How can a protein grip a patch that is both greasy and charged? This site on a CinA C-terminal domain-containing protein from Neisseria sets leucines and a proline beside helical glutamates, with loops rich in glycine and serine nearby. The binder is a nanobody, numbered sequentially along its chain. All structures and outcomes here are computed predictions about the interface, not measurements.

Target sequence: MGVLPETLLEHGAVSRQTVYEMARGAKAVAQADYAVGISGIAGPGGGSESKPVGTVWFGFAFPGGSCEEIRRFDGNRESVRAQAVAFALERLAGLVENGGDAV

Starting nanobody: QVQLQESGGGLVQAGGSLRLSCAASGSTSGIQAMGWYRQAPGKEREFVAAIDRGGSTKYADSVKGRFTISRDNAKNTVYLQMNSLKPEDTAVYYCAVGNDDGTPRSYWGQGTQVTVSS

Substitutions are always in the binder. Each mutant is made from and compared with the running best, initially the starting nanobody.

Q: T57 in CDR2 grazes target P5, and V97 in CDR3 grazes target L9. What do T57E and V97F do together?

A: Predicted affinity falls, and the mutant has no reliable pose. Either the added charge or the added bulk could be responsible.

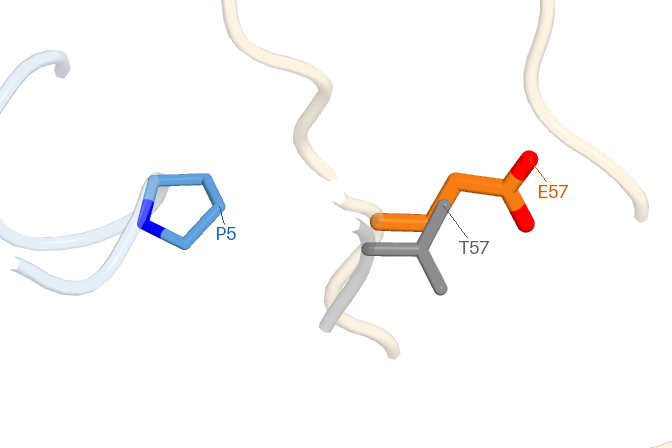
T57E near target P5, with the old side chain gray, the new one orange and target residues blue. Dashes in these pictures mark polar contacts in a single prediction; a bond that most other predictions lack is treated as absent in the text.

Q: G102 in CDR3 lightly touches target V14, I41 and K51. How does G102V fare?

A: The modelled interface deteriorates. With the binder's placement uncertain, contacts offer no explanation.

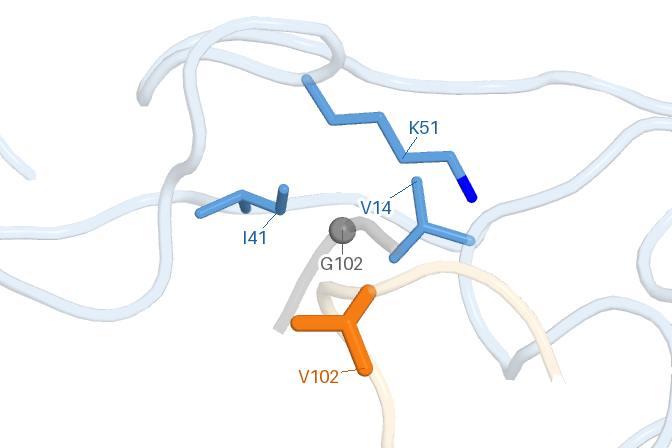
G102V with target V14, I41 and K51.

Q: A33 in CDR1 rests against target L8 and L9, which G98 in CDR3 only brushes. What follows from A33W with G98L?

A: The pair is predicted to be damaging, and no dependable pose emerges. Hydrophobic groups suit leucines, but these may be too large.

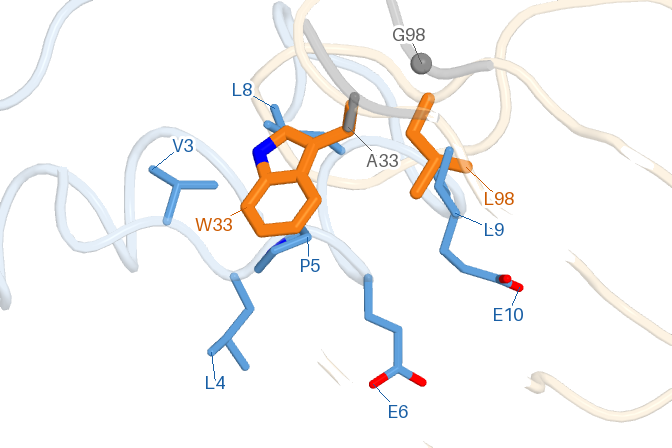
A33W and G98L overlaid on the earlier pose, near target L8 and L9.

Q: G35 in CDR1 skims target L9, and G98 skims target L8 and L9. What about G35S with G98D?

A: They are predicted to destabilize the complex, leaving its geometry unsettled. Polar groups may be costly beside the leucines.

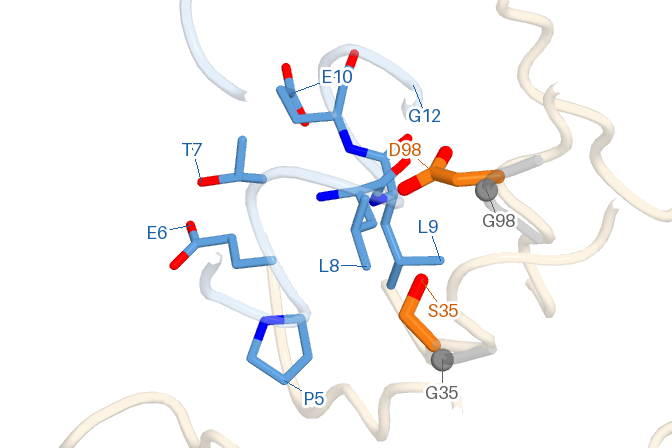
G35S and G98D overlaid on the earlier pose, near target L8 and L9.

Q: P104 in CDR3 makes faint contact with target E10, H11, G12 and K51. What does P104D do?

A: Predicted affinity drops, without a trustworthy pose. Aspartate might repel target E10, or the loop might need proline's rigidity.

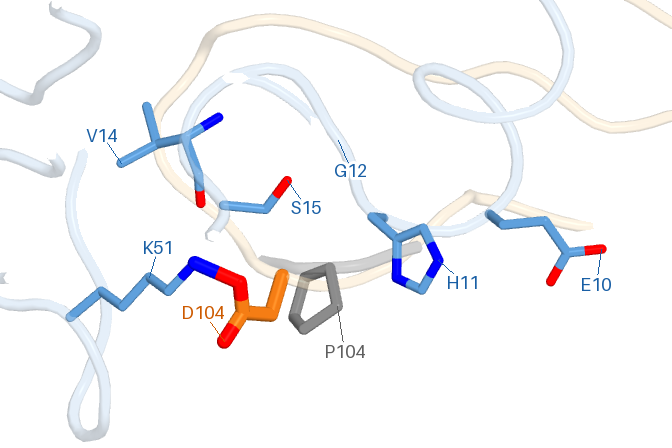
P104D with target E10, H11, G12 and K51.

Q: How does P104N, a neutral replacement for the same lightly touching proline, compare with the running best?

A: It too is predicted to be damaging, with an uncertain pose. Charge alone cannot explain both results, which suggests that proline's shape matters.

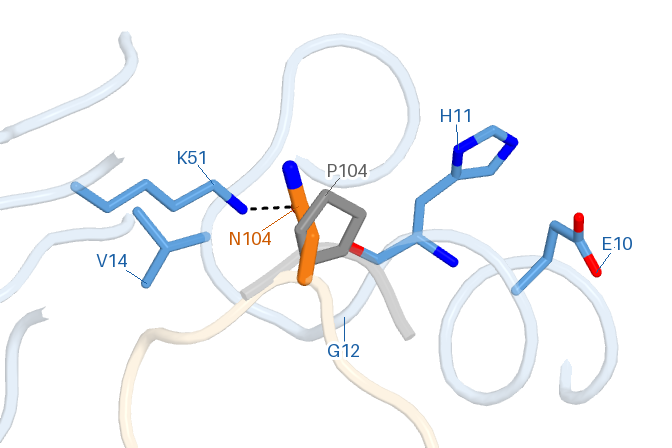
P104N with target E10, H11, G12 and K51.

Q: Q32 in CDR1 lies against target L8, and R105 in CDR3 grazes target E10. What happens with Q32E and R105H?

A: The modelled interface worsens, and the binder cannot be placed reliably. Both substitutions make it more negative, which may suit an acidic helix poorly.

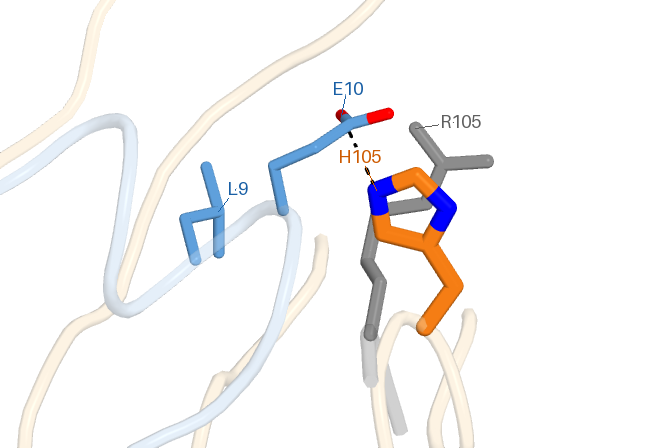
R105H with target L9 and E10.

Q: M34 in CDR1 brushes target L9, while D52 in CDR2 packs against target P5. What is the effect of M34A with D52S?

A: Predicted affinity falls, again with no convincing pose. Shortening these side chains could cost loop support or contact with the target proline.

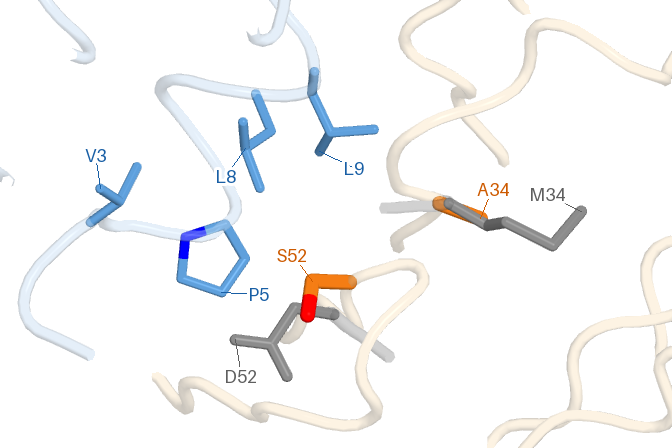
M34A and D52S with target P5, L8 and L9.

Q: K58 in CDR2 leans on target P5. What does K58S do?

A: Predicted affinity rises, and this mutant becomes the running best. S58 packs against target P5 and E6 and hydrogen-bonds to the E6 backbone. Binder Q32 gains contact with target A13, and binder F47 with target L9, although the salt bridge from binder R45 to target E10 is lost in this model. A short hydroxyl side chain probably lets CDR2 settle closer to the helix.

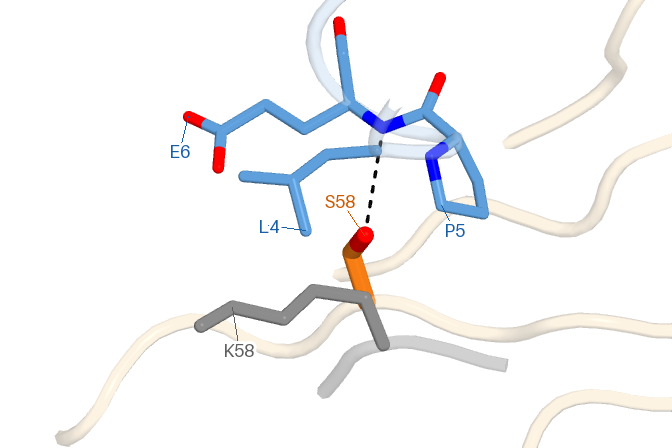
K58S with target L4, P5 and E6.

Q: Q32 now sits against target A13, and A33 against target L8 and L9. How do Q32Y and A33Y fare?

A: The modelled interface deteriorates sharply, and no credible pose remains. As with the tryptophan mutant, a ring at position 33 may crowd the leucines, though neither mutant tests it alone.

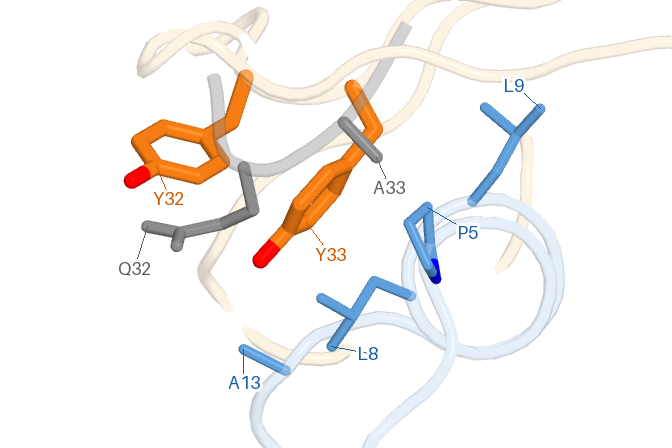
Q32Y and A33Y with target L8, L9 and A13.

Q: Q32 contacts target A13, while S58 contacts target P5 and bonds to the target E6 backbone. What about Q32Y with S58K?

A: This pair is predicted to be severely damaging, and its pose is doubtful. Removing the serine hydroxyl plausibly contributes, but the tyrosine may too.

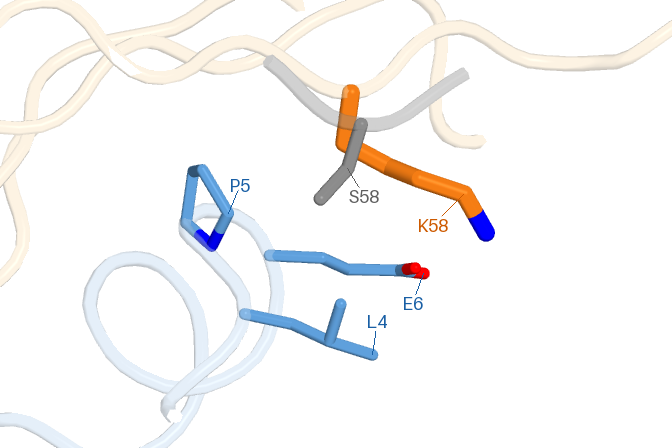
S58K with target L4, P5 and E6.

Q: M34 skims target L9, and T103 in CDR3 skims target E10. What comes of M34R with T103E?

A: They are predicted to stabilize the complex, and both join the running best. R34 still only brushes target L9. E103 hydrogen-bonds to target S50, despite lying near the like charge of target E49. Glutamate's reach into this polar loop may outweigh the repulsion, but neither substitution can be credited separately.

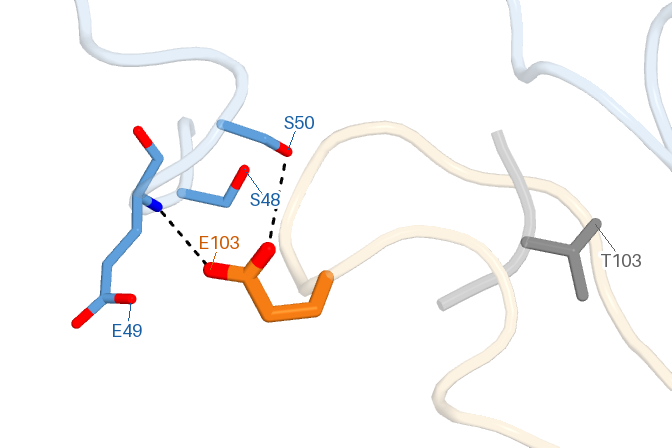
T103E with target S48, E49 and S50, with the old binder overlaid on the new pose.

Q: A50 in CDR2 nestles against target P5 and L9, and G102 now grazes target G47 and S48. What do A50L and G102R do?

A: Predicted affinity falls steeply, and the binder adopts a different pose. L50 contacts target L8 and L9 but not P5, while R102 only brushes target S50. Extra bulk at either position may displace the binder.

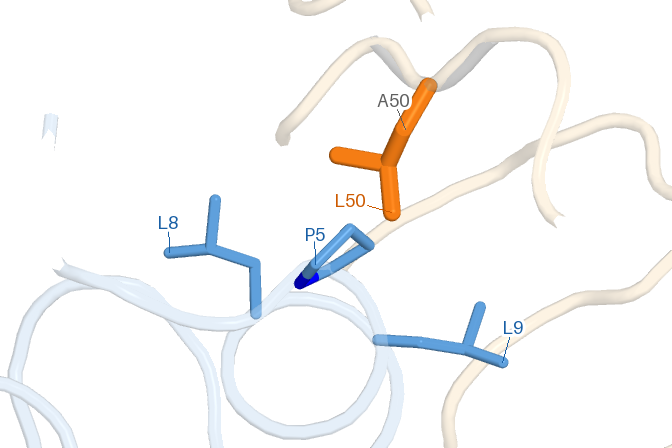
A50L with target P5, L8 and L9, with the old binder overlaid on the new pose.

Q: S58 packs against target P5 and E6 and bonds to the E6 backbone. What does S58K do on its own?

A: It is predicted to destabilize the complex greatly. K58 keeps the contact with target P5 but loses both the packing and the hydrogen bond at target E6. This supports the inference that serine's close fit is worth more here than a positive charge near a glutamate.

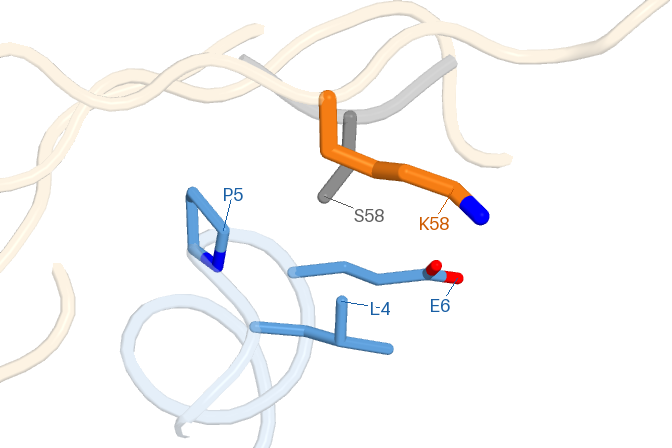
S58K with target L4, P5 and E6.

Q: N99 in CDR3 lightly touches target G12, and G102 lightly touches target G47 and S48. How does N99S with G102V fare?

A: The modelled interface improves, and both substitutions are carried forward. S99 only grazes target L8 and G12, and V102 grazes target S48. The gains lie elsewhere: binder Q32 hydrogen-bonds to the target A13 backbone, while binder E103 packs against target S50 and bonds to its backbone. The pair may reshape CDR3. Since G102V alone was predicted to harm the starting nanobody, its effect may depend on S99 or the earlier substitutions.

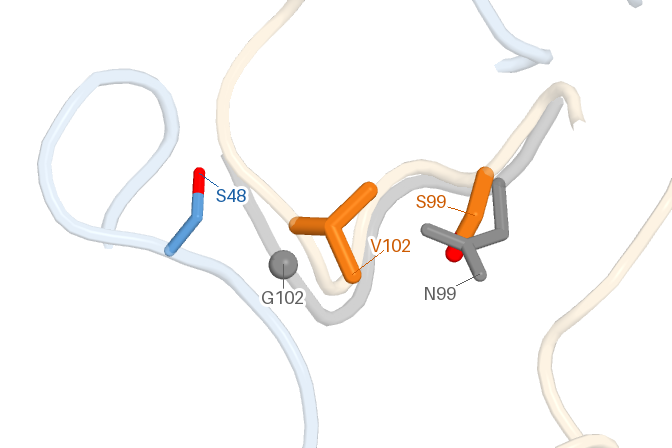
N99S and G102V with target S48.

Q: G98 brushes target L8 and L9. What does G98D do without a partner substitution?

A: Predicted affinity drops sharply. D98 presses against target L8, and binder S56 gains contact with target P5. However, binder Q32 loses its packing and hydrogen bond at target A13, and the salt bridge between binder R45 and target E10, present again in the running best, breaks. A carboxylate beside leucine is probably costly, and the setback with G98L (paired with A33W) hints that space is also limited.

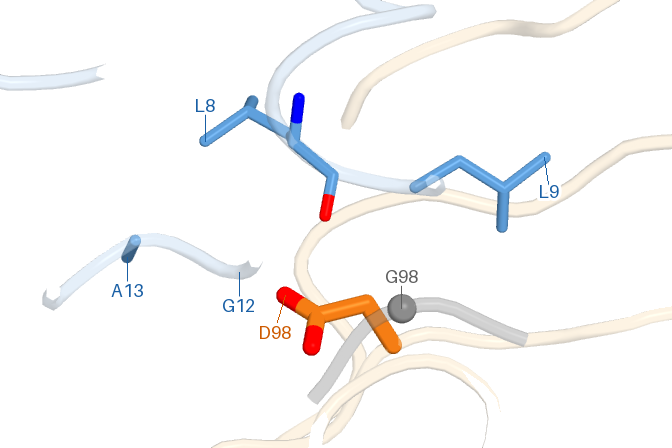
G98D with target L8, L9, G12 and A13.

The best design overall carries M34R, K58S, N99S, G102V and T103E. Its predicted affinity is far above that of the starting nanobody, although its modelled interface is only moderately certain.

Final nanobody: QVQLQESGGGLVQAGGSLRLSCAASGSTSGIQARGWYRQAPGKEREFVAAIDRGGSTSYADSVKGRFTISRDNAKNTVYLQMNSLKPEDTAVYYCAVGSDDVEPRSYWGQGTQVTVSS

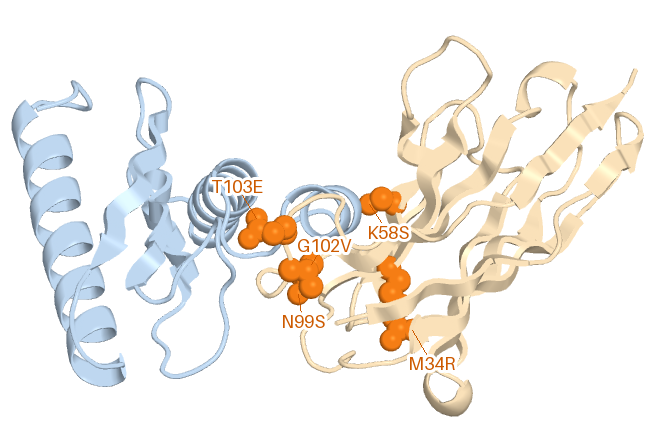
The whole final complex, with the target pale blue, the binder pale orange and side chains that differ from the start as orange spheres.

On the target helix, the predictions favor a close fit. Binder A33 and A50 supply small nonpolar surfaces against target P5, L8 and L9, helped by binder Y37, F47 and D52. Target E10 takes a hydrogen bond from binder Y37 and a salt bridge from binder R45. The best-supported single choice is serine at binder position 58, which reaches the target E6 backbone.

On the target loops, the predictions favor polar side chains and backbone hydrogen bonds. Binder Q32 bonds to target A13, while binder D100 bonds to target A13 and V14 and forms a salt bridge with target K51. Binder D101 reaches target G47, and binder E103 engages target E49 and S50.

The predictions argue against binder lysine at 58, aspartate at 98, and aspartate or asparagine in place of P104. They also disfavor bulky side chains at binder positions 33, 50 and 98, though that evidence comes only from paired substitutions.